Mutating a minibinder against African swine fever virus thymidine kinase

The most distinctive residue at this site is an exposed tyrosine, which shares a helix with a histidine, a methionine and an arginine. The target is thymidine kinase from African swine fever virus, and the binder is a helical miniprotein of 66 residues. All structures and binding outcomes here are computed predictions, with no assay behind them.

Target sequence: MNIIRKLKPGTISLVLGPMFAGKTTFLIHCIYMLERLEKKVVFIKSTKNTRDKTIKTHSGIQLRPKQCKIIESTQLSDVGSLTDIHAVVIDEAHFFDDLIKCRTWADEEKIIILAGLNASFEQKMFPSIVRIFPYCSWVKYIGRTCMKCNRHNACFNVRKNADKTLILAGGSELYVTCCNNCLKKYIY

Starting binder: FREEEERVLDRFEEISDNAFDEYEEALDRGDGADEATLARLLARAHRQPDRVFDAISPEFRRWLAQ

Predicted starting complex, target first:
Amino acid sequence: MNIIRKLKPGTISLVLGPMFAGKTTFLIHCIYMLERLEKKVVFIKSTKNTRDKTIKTHSGIQLRPKQCKIIESTQLSDVGSLTDIHAVVIDEAHFFDDLIKCRTWADEEKIIILAGLNASFEQKMFPSIVRIFPYCSWVKYIGRTCMKCNRHNACFNVRKNADKTLILAGGSELYVTCCNNCLKKYIY
Amino acid sequence: FREEEERVLDRFEEISDNAFDEYEEALDRGDGADEATLARLLARAHRQPDRVFDAISPEFRRWLAQ
Repeated sequence: MNIIRKLKPGTISLVLGPMFAGKTTFLIHCIYMLERLEKKVVFIKSTKNTRDKTIKTHSGIQLRPKQCKIIESTQLSDVGSLTDIHAVVIDEAHFFDDLIKCRTWADEEKIIILAGLNASFEQKMFPSIVRIFPYCSWVKYIGRTCMKCNRHNACFNVRKNADKTLILAGGSELYVTCCNNCLKKYIY
Repeated sequence: FREEEERVLDRFEEISDNAFDEYEEALDRGDGADEATLARLLARAHRQPDRVFDAISPEFRRWLAQ
């Protein structure tokens, strides 16, 4: 698939999928391709998840784009000037209540690439994702095999504890990605 | 401008030959590929493409940088 034809100035692309499916790795792939095209890229990550300034997968593997700048922020409105930046890549976009700010950057002819969860642990879409969705010119779903049974396609992000907070950062210590059949067995 | 862009994108696609194919195929399968496997494939592909993508024509680079 030629993803570079999707990554145009003024567009917003959205990568959806369950946890542990490889969305962050896909974003890094996009960054590699943009850098080969001489585009200056910023990668924005949420302070809610980590203070590490590197790009890591949930498995902890670090991938290092050559020129990409990494910004940690709680809100997109707190991101400084992006005057010389061609592309904005945002991982865990569902963490940003002001995700709609991306419309402003797209209006400035920037390339916008978002990755976010397909749904909460309660099988509801995140409000920030719902809000930005109509403005996305391209949407890619990345799936994975159920972590419980290893047989069926998984789309459910199951939280291992009783915490009902919509946004609760965590990795495999707090979450498992499973199919519908295993979801029924996991309900606490 | 469109015809020129299409020619440049086609050339870019040719240069990406094999460098990312294994990663992209694993990503598109989804069945049994895990995040760690995808990251290792991408890291391997990343280390190779500098030579492939450094061969991008100066004309293409100048056009892209605008």

Each round mutates the best design so far, which I call the baseline.

Round 1 combines E13D and L42F. Binder Glu13, in helix 1, hydrogen bonds to target Asn2, while Leu42, in helix 2, rests against target Thr25, Ile28, His29 and Tyr32. After these mutations, the predicted affinity is lower, and both are dropped. No reliable pose emerges. A phenyl ring may crowd the leucine's niche, but either mutation could be responsible.

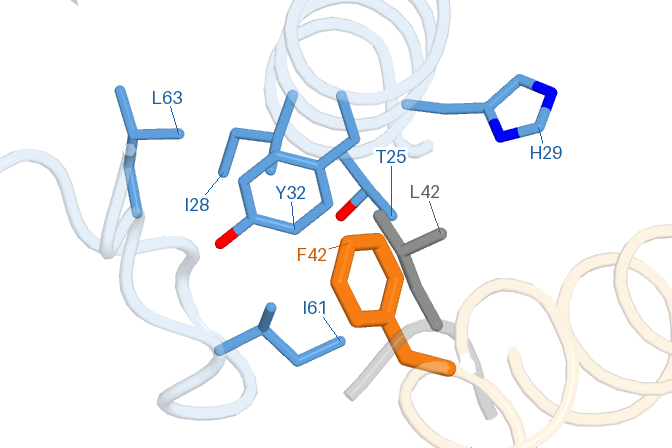
L42F, with the old side chain gray, the new one orange and target residues, including Thr25, His29 and Tyr32, blue. In every panel, a dashed line is a polar contact in that particular model; only those that persist from model to model count as bonds in the text.

Round 2 tries E6Q in helix 1, where Glu6 forms a salt bridge with target Arg5. For E6Q, predicted binding is about steady, so the baseline stays. The neutral glutamine only grazes Arg5 and the pose shifts. A new salt bridge from binder Glu5 to target Lys39 may help offset the loss.

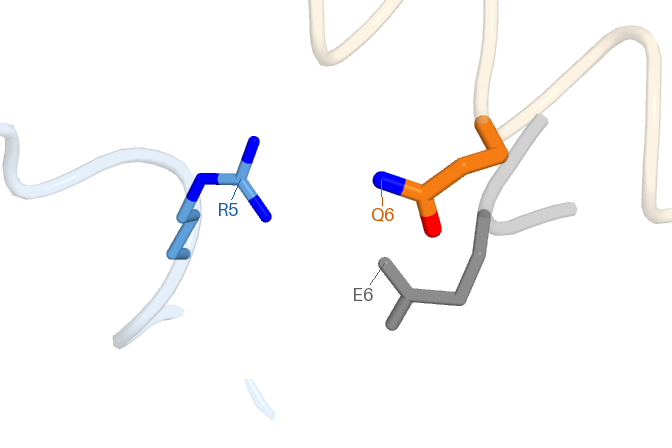
E6Q beside target Arg5, with the old binder laid onto the new pose.

Round 3 pairs L9K with E13D in helix 1. Leu9 lies against target Ile4 and Arg5, and Glu13 bonds to target Asn2. The pair greatly tightens the binder's modelled grip, and both are carried forward. In a shifted pose, Lys9 keeps the leucine's contacts, reaches target Leu37 and bonds through its backbone to Arg5. Asp13 hydrogen bonds to the target backbone at Ile3 and Ile4 and forms a salt bridge with Arg5. The helix seems to sit better along the target's N-terminus, though this round cannot divide the credit.

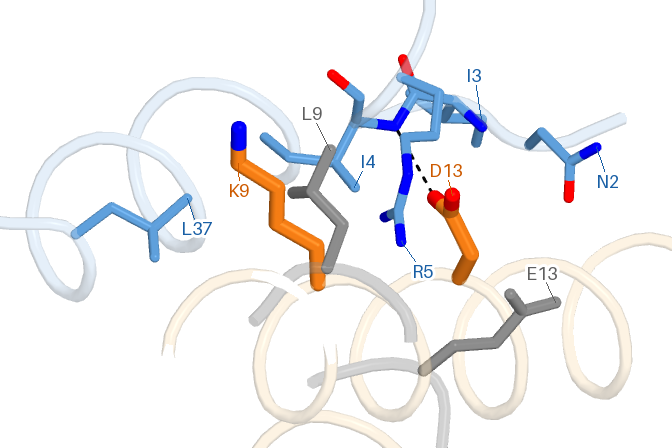
L9K and E13D with target Asn2, Ile3, Ile4, Arg5 and Leu37, the old binder laid onto the new pose.

Round 4 brings E6Y and A39H. Binder Glu6 now holds target Arg5 by a salt bridge and a backbone hydrogen bond, and Ala39, in helix 2, touches target Ile61. In terms of predicted binding, the pair makes the binder far inferior to the baseline and is discarded. There is no dependable pose to inspect. Position 6 has tolerated losing its charge before, so I suspect bulk, at either site.

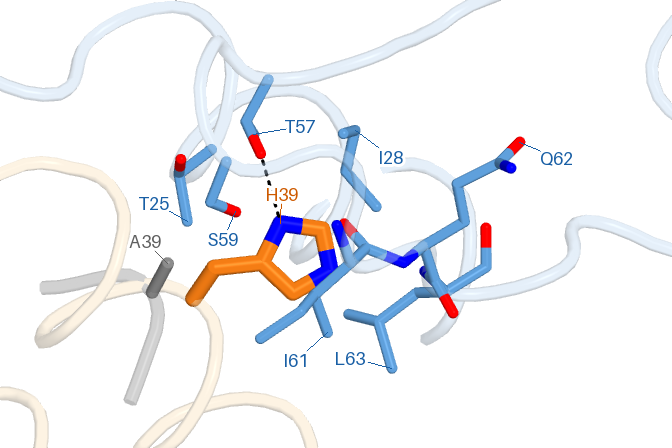
A39H among target residues including Thr25, Ile28, Ser59 and Ile61.

Round 5 tests K9L and G32D. Binder Lys9 contacts target Ile4, Arg5 and Leu37, while Gly32, in the loop after helix 1, brushes target Thr145. The calculation suggests much poorer binding, and neither is kept. The binder cannot be placed with confidence. Removing the lysine may undo the earlier gain, or the loop may need glycine's backbone freedom.

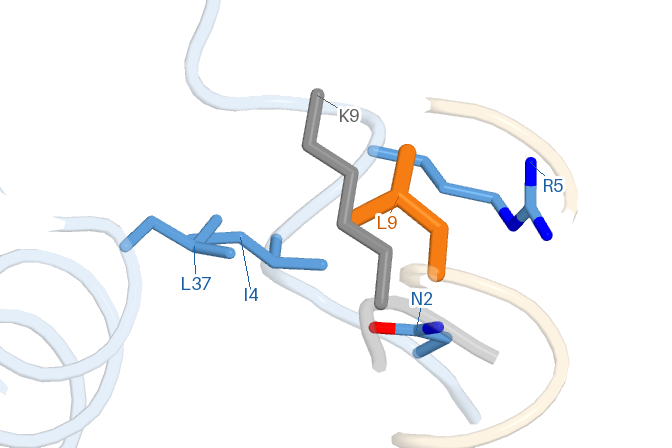
K9L with target Asn2, Ile4, Arg5 and Leu37.

Round 6 makes E24D, shortening a helix 1 glutamate that forms a salt bridge with target Lys140. After E24D, the computed affinity is about the same, and Glu24 stays. Aspartate hardly reaches the lysine, which suggests that this bridge contributes little.

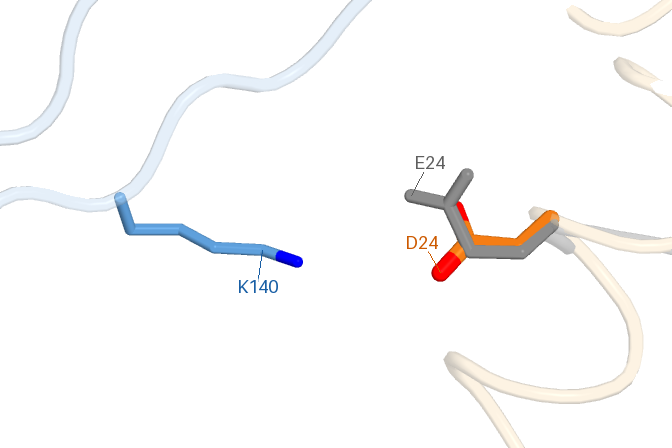
E24D next to target Lys140.

Round 7 combines D34Q and P49W. Binder loop residue Asp34 skims target Phe20, Ala21 and Arg144, and Pro49, in helix 2, has no lasting target contact. For this pair, modelled binding is essentially steady, leaving the baseline in place. Gln34 bonds to the target backbone at Gly143 and Thr145, and Trp49 covers target His29, Tyr32 and Met33. Binder Phe12 meanwhile loses Met33, so gains and losses may cancel.

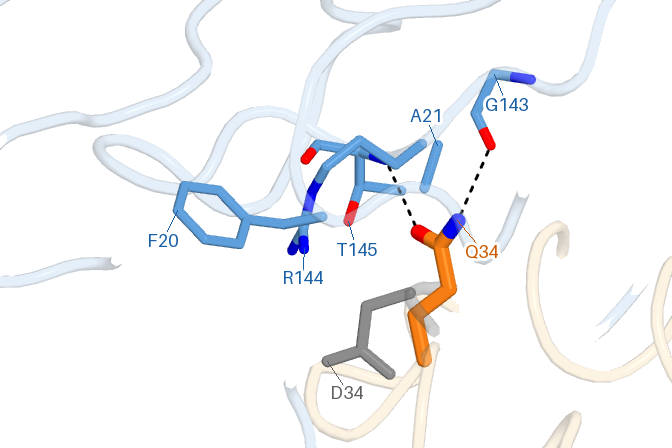
D34Q with target Phe20, Ala21, Gly143, Arg144 and Thr145.

Round 8 alters the binder's C-terminus by Q66H, where the glutamine only glances off target His86. The predicted grip stays much as it was, and the mutation is not adopted. Histidine makes equally faint contact, so this position is probably too peripheral to matter.

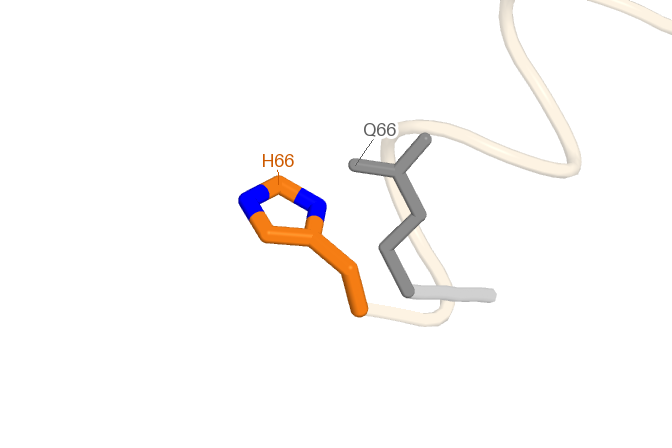
Q66H, with no target residue close enough to draw.

Round 9 puts A33E in the binder loop, where the backbone of Ala33 hydrogen bonds to target Thr145. In terms of expected binding, A33E is inferior to the baseline, so alanine remains. Glutamate keeps those bonds, and the local contacts don't explain the drop. Binder Glu35 loses its contact with target Gly22, perhaps reflecting a disturbed loop.

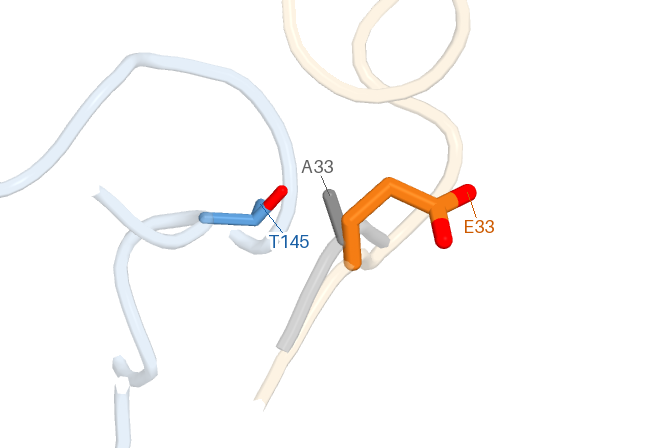
A33E beside target Thr145.

Round 10 is the reversion D13E. Binder Asp13 bonds to the target backbone at Ile3 and Ile4 and pairs with Arg5. The prediction suggests roughly unchanged binding, and Asp13 stays. Glutamate trades the backbone bonds for one to target Asn2 and keeps the salt bridge. Since either acid serves alongside Lys9, the lysine is the likelier source of the gain in round 3.

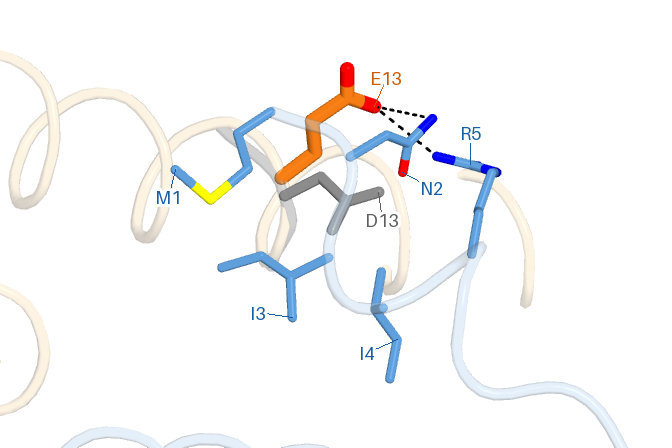
D13E with target Met1 through Arg5.

Round 11 joins D34V to H46W. Binder Asp34 makes only passing contacts, whereas His46, in helix 2, lies against target His29 and Tyr32 and hydrogen bonds to both, using its backbone for Tyr32. After these mutations, the predicted affinity is far lower, and both are rejected. No trustworthy pose results. Tryptophan may be too large here, although the valine could also hurt.

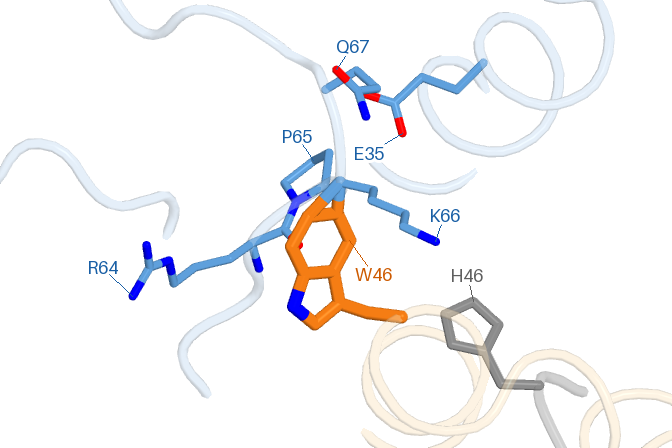
H46W with target Glu35 and Arg64 through Gln67, the old binder laid onto the new pose.

Round 12 makes H46M alone, replacing the same partner of target His29 and Tyr32. For H46M, computed binding is far lower, so His46 is retained. The pose is again uncertain, but here a single mutation is responsible. Methionine offers similar bulk without the ring or its polar nitrogens, so the site probably needs a compact ring that can hydrogen bond.

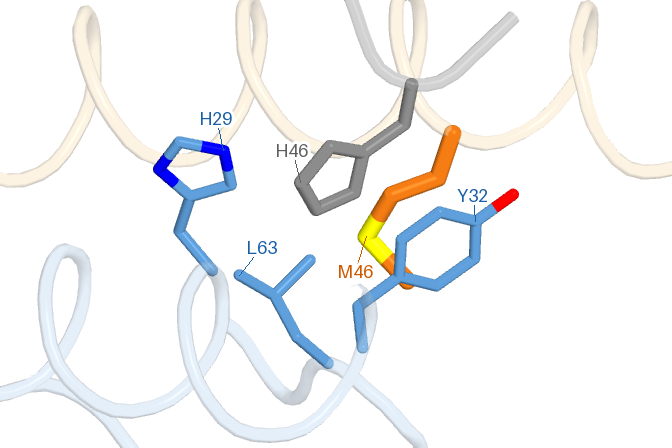
H46M with target His29, Tyr32 and Leu63.

Round 13 alters the loop after helix 2 by I56L, at a residue with no persistent target contact. The modelled grip tightens, and Leu56 joins the baseline. It merely grazes target Arg36, but binder Pro49 now meets target Met33 and binder Asp50 meets target Tyr32. The benefit looks indirect, possibly because different side-chain branching lets helix 2 settle closer.

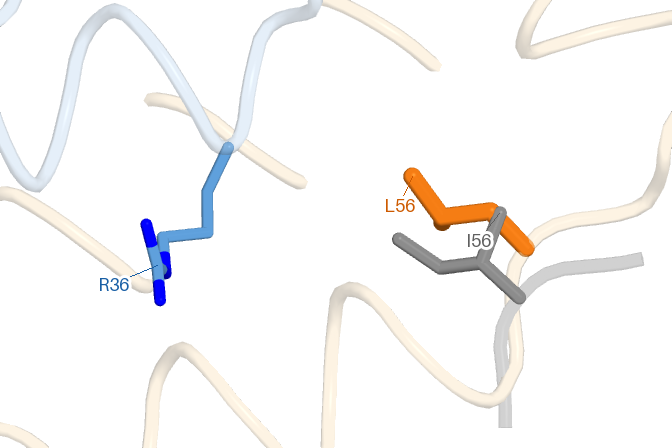
I56L near target Arg36.

Round 14 tries P49I in helix 2, where the proline touches target Met33. In terms of predicted binding, P49I makes the binder superior to the baseline and is kept. Ile49 nestles against target Tyr32, Met33 and Arg36. It plausibly fills this largely nonpolar patch while restoring a backbone NH to the helix. Tryptophan gives no net gain in round 7, so size may matter, though that design also differs at positions 34 and 56.

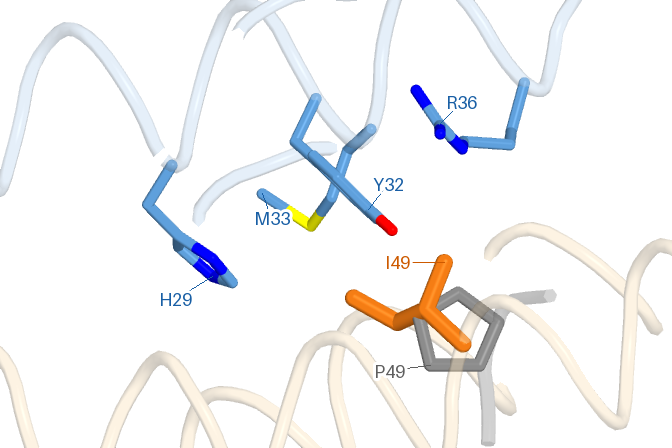
P49I with target His29, Tyr32, Met33 and Arg36.

The best design overall carries L9K, E13D, P49I and I56L. It has a confidently modelled interface and is predicted to bind far better than the starting binder.

Final binder: FREEEERVKDRFDEISDNAFDEYEEALDRGDGADEATLARLLARAHRQIDRVFDALSPEFRRWLAQ

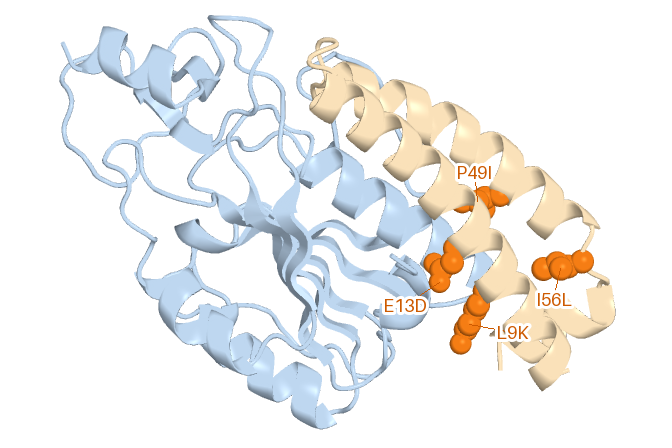
The whole final complex, with the target pale blue, the binder pale orange and the mutated side chains as orange spheres.

Along the target's N-terminus, the predictions favor lysine at binder position 9, whose long stem can lie against target Ile4 and Leu37, with either acid at 13 near target Arg5. On the target helix bearing His29, Tyr32 and Met33, they favor histidine at binder position 46 and a medium-sized hydrophobic residue, isoleucine, at 49, supported by leucine at 56. Binder Phe12, Phe20 and Leu42 supply further nonpolar contact, and the Ala33 backbone holds target Thr145.

The predictions are largely indifferent to the conservative swaps at binder positions 6, 24 and 66. They argue against methionine at 46 and glutamate at 33. Larger rings at 6, 39, 42 or 46, aspartate at 32 and valine at 34 also deserve caution, although that evidence comes only from paired mutations.